Designing a minibinder against a PepSY-like protein from Pontibacter

The surface this binder covers is a stretch of β-strands and adjoining loops, rich in aspartate and glutamate. It belongs to a putative beta-lactamase-inhibitor-like, PepSY-like domain-containing protein from Pontibacter, and the sequence here may be one domain of it.

Target: MKLMTMSFLAASFFSLSTLPFIDQDQDIPQSEVPSVVLNALSSAYPNAASVEWEKVKDIYEAEFDIDTKEYTVQLSATGTILQTKQDLGDTELPEAVKSAIAANYKNYKLDDADLLEKDGRQYYQVELDGRLKDKKLVLDAAGKEQNNVSYWD

Starting binder, 94 residues: MYRAKVKVYVRGPDAREVLRQLRALKAELRARHGVRAMVRPHPMSVGENVYRYIIRVKASSEGELREFVELVERAARERLRAHGIEVLEIEVKQ

All structures and all gains or losses in binding come from computation, with nothing measured at the bench. Each mutant is made from the best design so far, called the template, and compared with it. Changes are always in the binder.

What does Glu48His do in one of the binder's loops?

Result: Predicted binding is unchanged. Neither glutamate nor histidine keeps a steady contact with the target, which probably explains why removing the negative charge makes no difference. The template stays as it is.

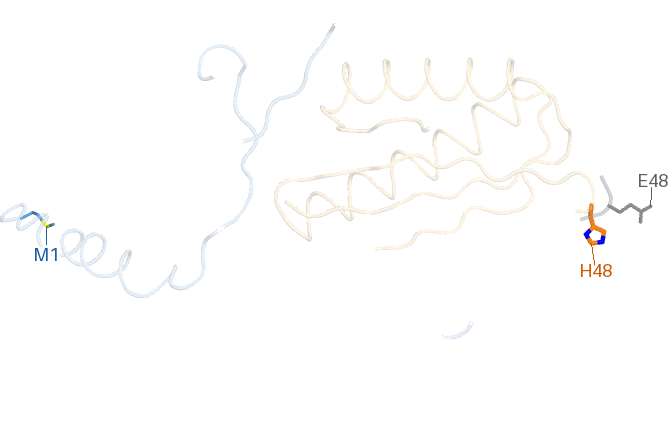
Glu48His near target Met1, with the old side chain in gray, the new one in orange and the target's residues in blue. In every panel, a dashed line is a polar contact in that particular model; a bond that most other predictions lack is treated as absent in the text.

How does another loop respond to Pro41Ala?

Result: This mutant comes out ahead in the prediction. Proline rests against target Asp87, whereas alanine forms a backbone hydrogen bond with it. Proline lacks an amide hydrogen, so replacing it plausibly frees the backbone to donate that bond. The binder's His42 also settles against Asp87, although its Arg36 loses a salt bridge to target Glu52. Ala41 joins the template.

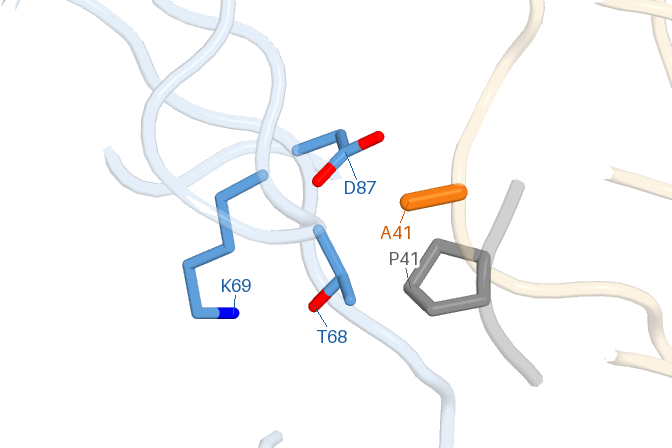
Pro41Ala with target Thr68, Lys69 and Asp87.

What happens with Lys7Ile in the first strand, together with His42Gln in the loop?

Result: Predicted binding is reduced. Lys7 forms salt bridges with target Asp111 and Asp129, while isoleucine makes no lasting contact. Glutamine keeps His42's packing against target Leu88 and Gly89 but gives up its hydrogen bonds to Asp87 and Glu92. Either loss could be responsible, and both changes are dropped.

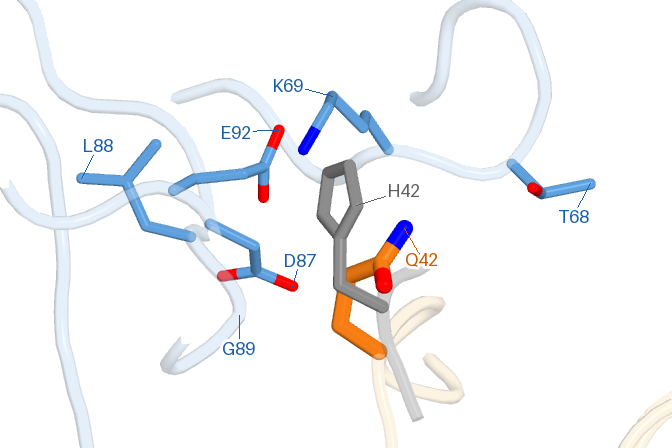
His42Gln with target Asp87, Leu88, Gly89 and Glu92.

What about Arg3Glu in the first strand with Arg23Phe in the first helix?

Result: The prediction puts the mutant level with the template. Reversing the charge at position 3 removes a salt bridge to target Asp25. Phe23 lies against target Asp65 and Thr68, which arginine only grazes. The effects may cancel, or both may be small. Neither change is kept.

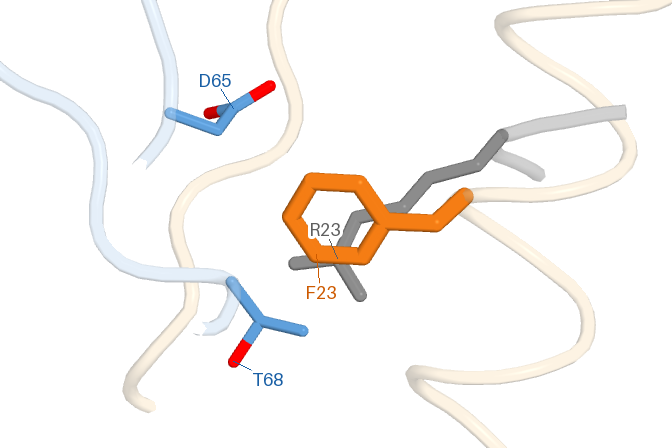
Arg23Phe with target Asp65 and Thr68.

Does Lys7Tyr alter the picture?

Result: By the model, binding is about as likely as before. The tyrosine hydrogen-bonds to target Asp111, replacing lysine's salt bridges to Asp111 and Asp129. A positive charge thus seems dispensable here, at least with a polar contact in its place. The template keeps Lys7.

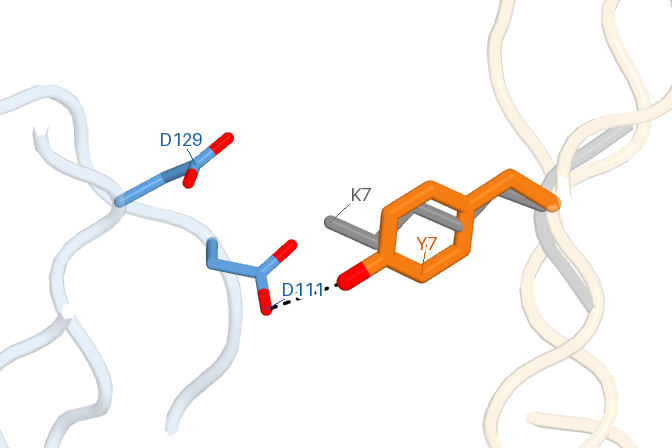
Lys7Tyr with target Asp111 and Asp129.

What follows from Arg30Gln in the first helix and Ile54Lys in the fourth strand?

Result: The pair is expected neither to help nor to hurt. Position 30 loses its salt bridge to target Glu52. Lys54 bridges to target Asp111 and Asp112, which isoleucine only brushes, but the binder's Lys5 loses its own bridge to Asp112. The new lysine may simply compete for acids that already have a partner. The template is unchanged.

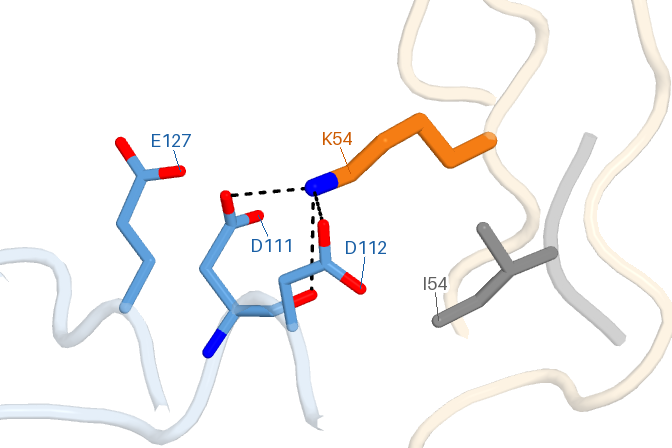
Ile54Lys with target Asp111, Asp112 and Glu127.

How does the binder fare with Arg40His in the loop and Lys58Leu in the fourth strand?

Result: It falls far behind in the prediction. Arg40 lies against target Asp87, forms salt bridges with Asp112 and Asp114, and hydrogen-bonds to the backbone of Ala113. Histidine, shorter and mostly uncharged, makes only glancing contacts. Leucine likewise cannot replace Lys58's bridges to target Glu54 and Glu63. Losing charge pairs at separate acidic patches is the likely cost, though the share of each is unknown. Both changes are discarded.

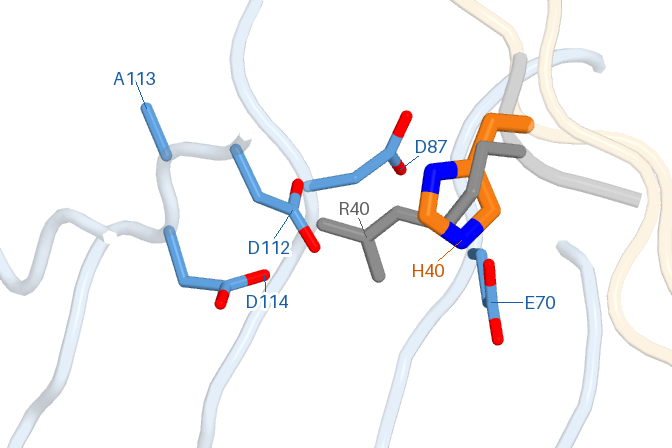
Arg40His with target Glu70, Asp87, Asp112, Ala113 and Asp114.

What if the first strand takes both Lys5Tyr and Lys7Val?

Result: Predicted binding is greatly reduced. Between them, the lysines pair with target Asp111, Asp112, Glu127 and Asp129, and neither replacement holds a steady contact. The binder also shifts on the target, and its Arg40 loses the hydrogen bond to target Ala113. The damage may reflect this wider disturbance as well as the missing charges. The lysines stay.

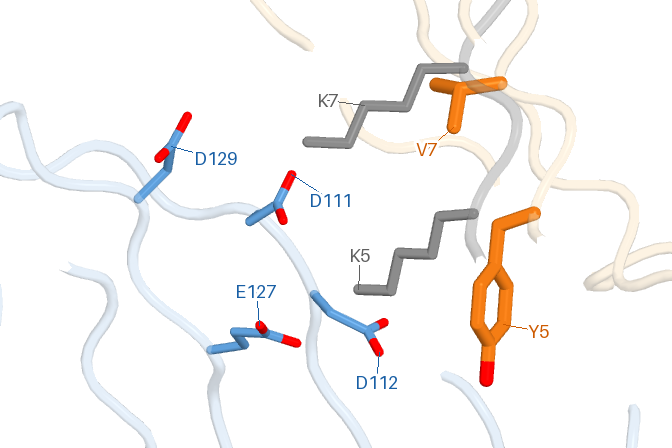
Lys5Tyr and Lys7Val with target Asp111, Asp112, Glu127 and Asp129.

Where does Ala41Thr lead when paired with Lys58Tyr?

Result: This combination is expected to hurt. Threonine keeps the backbone hydrogen bond to target Asp87 and adds hydrogen bonds with Glu70 and Asp87. Tyr58, however, finds no stable partner in place of lysine's bridges to target Glu54 and Glu63. Since both mutants lacking Lys58 fall behind, that loss is the likelier cause, although neither tests it alone. The template stands.

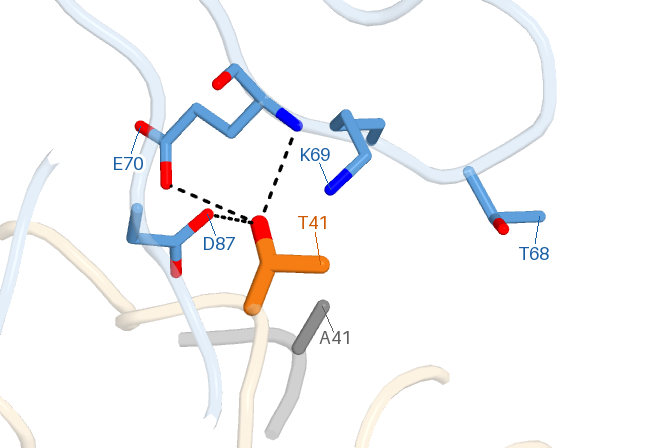
Ala41Thr with target Thr68, Lys69, Glu70 and Asp87.

What comes of Arg23Phe combined with His42Phe?

Result: Predicted binding is improved. Phe23 sits against target Thr68, where arginine makes only faint contact. Phe42 gives up histidine's hydrogen bonds but spreads across target Lys69, Asp87, Leu88, Gly89 and Glu92. The binder's Arg36 and Arg40 also gain salt bridges, to target Glu52 and Asp87 respectively. An aromatic ring may suit the backbone and the nonpolar parts of the side chains around position 42. The earlier level outcome with Phe23 also points toward Phe42, but neither change is isolated. Both enter the template.

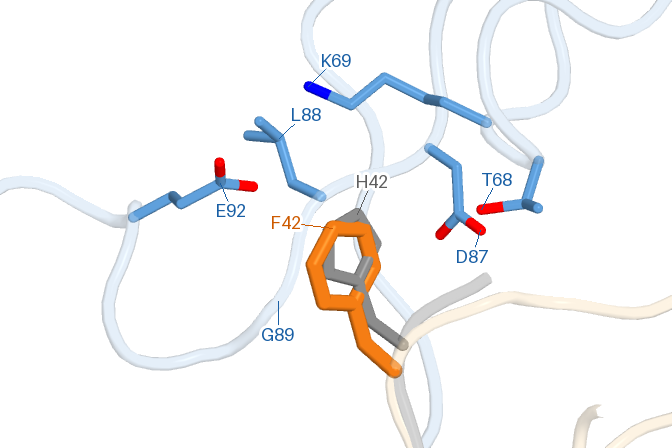
His42Phe with target Lys69, Asp87, Leu88, Gly89 and Glu92.

What is the effect of Gly34Leu in a loop and Lys93Phe in the last strand?

Result: The mutant is less likely to bind, by the model. Position 34 has no steady contact with either residue. Lys93 forms salt bridges with target Glu127, Asp129 and Asp134, all of which phenylalanine loses, and the binder changes its placement. The missing charge is a reasonable explanation, though replacing a flexible glycine could also strain the loop. Neither change is carried forward.

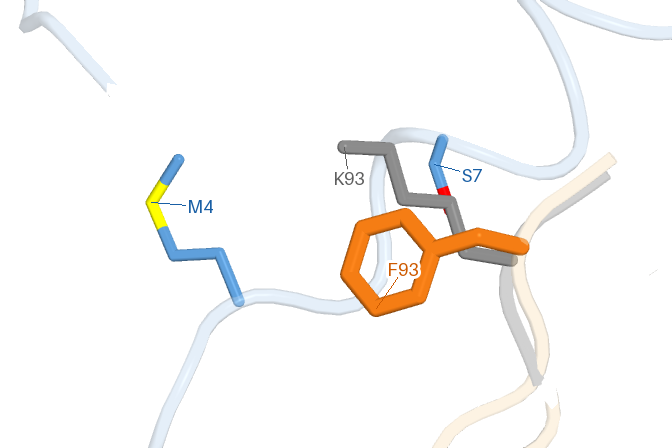
Lys93Phe, with the old binder laid onto the new pose, and target Met4 and Ser7.

How do Arg30Asn in the first helix and Arg56His in the fourth strand play out?

Result: The prediction leaves this mutant well behind, by a large margin. Asn30 loses the salt bridge to target Glu52, but the same loss is tolerated in the mutant carrying Gln30, so suspicion falls on position 56. Yet in the template Arg56 sits close to a like charge, target Lys85, while His56 only skims Glu70 and Asp112. These contacts do not explain so large a drop. Both arginines remain.

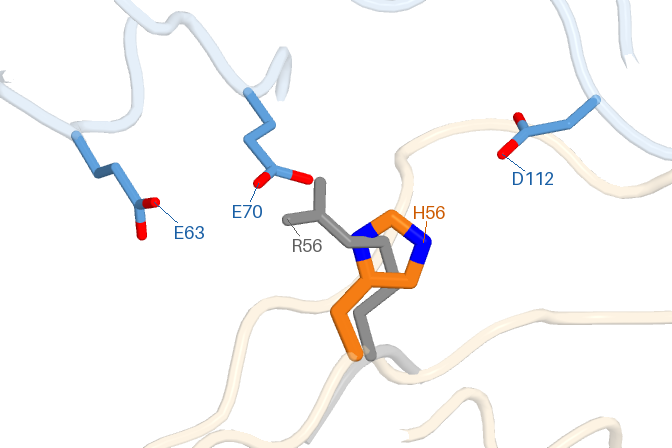
Arg56His with target Glu63, Glu70 and Asp112.

What does the binder make of Lys26His in the first helix with Arg40Ser in the loop?

Result: The changes are expected to hurt badly. His26 loses lysine's salt bridge to target Asp65. Ser40 offers a hydrogen bond to Asp87, in place of an arginine that engages target Glu70, Asp87, Asp112, Ala113 and Asp114. The binder's Ala41 loses its backbone bond to Asp87 too. Both mutants lacking Arg40 fall far behind, suggesting that this cluster needs a long, positive side chain, though each carries another change. The template is retained.

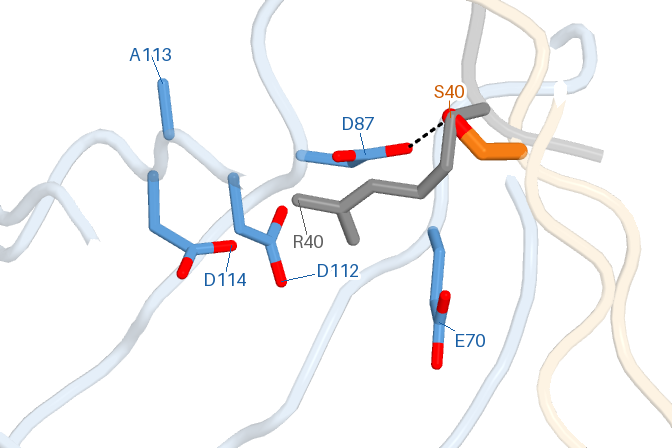
Arg40Ser with target Glu70, Asp87, Asp112, Ala113 and Asp114.

What happens when Lys5His is paired with Ile54Gln on the binder's strands?

Result: Predicted binding stays about the same. His5 loses the salt bridges to target Asp111, Asp112 and Glu127, and Gln54, like isoleucine, hardly reaches the target. The binder shifts, breaking Lys7's bridges as well. New contacts may compensate: its Lys26 and the backbone of its Val39 engage target Glu70, and its Phe42 meets target Asp90. Losing the first strand's charge pairs is therefore not always costly in the model. The changes are not adopted.

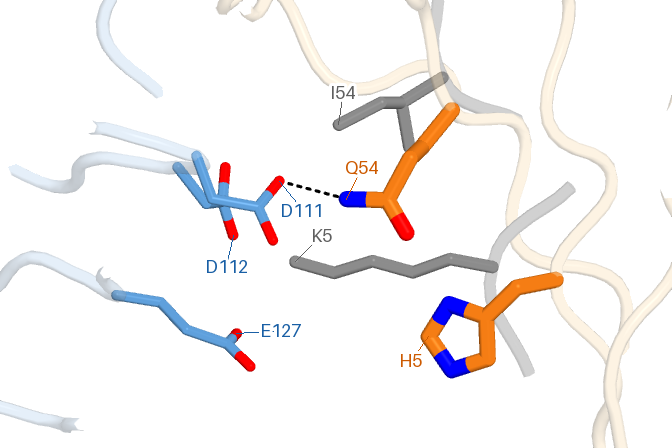
Lys5His and Ile54Gln with target Asp111, Asp112 and Glu127.

What do Tyr2Pro and Arg3Gln do at the binder's N-terminus?

Result: By the model, this mutant is more likely to bind. Position 2 has no steady target contact before or after. Gln3 gives up arginine's salt bridges to target Asp25 and Glu54 and just grazes Asp153. Elsewhere, the binder's Arg36 trades its bridge to target Glu52 for one to Glu63 and nestles against Glu52 and Glu54, while its Arg56 is no longer close to target Lys85. The gain may come from these rearrangements, since the changed residues' own contacts do not account for it. Both changes are kept.

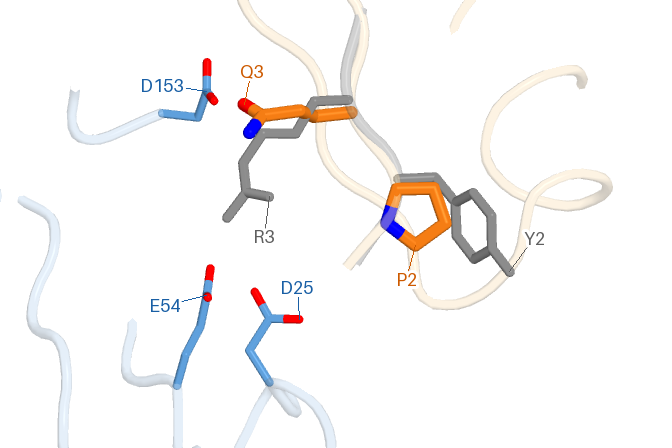
Tyr2Pro and Arg3Gln with target Asp25, Glu54 and Asp153.

That mutant is the best design overall. It carries Tyr2Pro, Arg3Gln, Arg23Phe, Pro41Ala and His42Phe, and it comes out far ahead of the starting binder in the prediction, with a confidently modelled interface.

Final binder: MPQAKVKVYVRGPDAREVLRQLFALKAELRARHGVRAMVRAFPMSVGENVYRYIIRVKASSEGELREFVELVERAARERLRAHGIEVLEIEVKQ

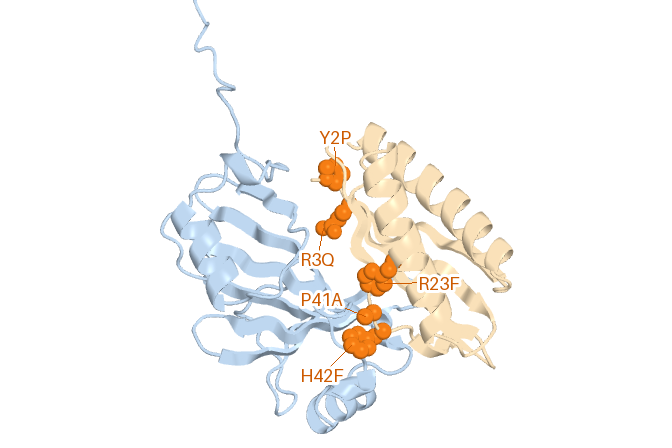
The whole final complex, with the target in pale blue, the binder in pale orange and the side chains that differ from the start as orange spheres.

Against this target, the predictions favor long, positive side chains facing the acidic clusters. The strongest case is the binder's Arg40, among target Glu70, Asp87, Asp112 and Asp114. They also favor keeping Lys58 by target Glu54 and Glu63, Arg56 by Glu63 and Glu70, and Lys93 by Asp129 and Asp134, although all this evidence comes from paired changes. Beside Arg40, they favor a residue at 41 whose backbone can hydrogen-bond to target Asp87, and a phenylalanine at 42 covering target Leu88 and Gly89, in company with Phe23 against target Thr68.

The binder's Lys5 and Lys7 serve the cluster around target Asp111 but allow some substitution, and charge appears optional at positions 3 and 30. The predictions argue against proline at 41, against replacing both first-strand lysines with hydrophobic residues, and against short or uncharged side chains at 40, 56, 58 and 93. An extra lysine at 54, aimed at acids that are already paired, shows no predicted benefit in the combination tried.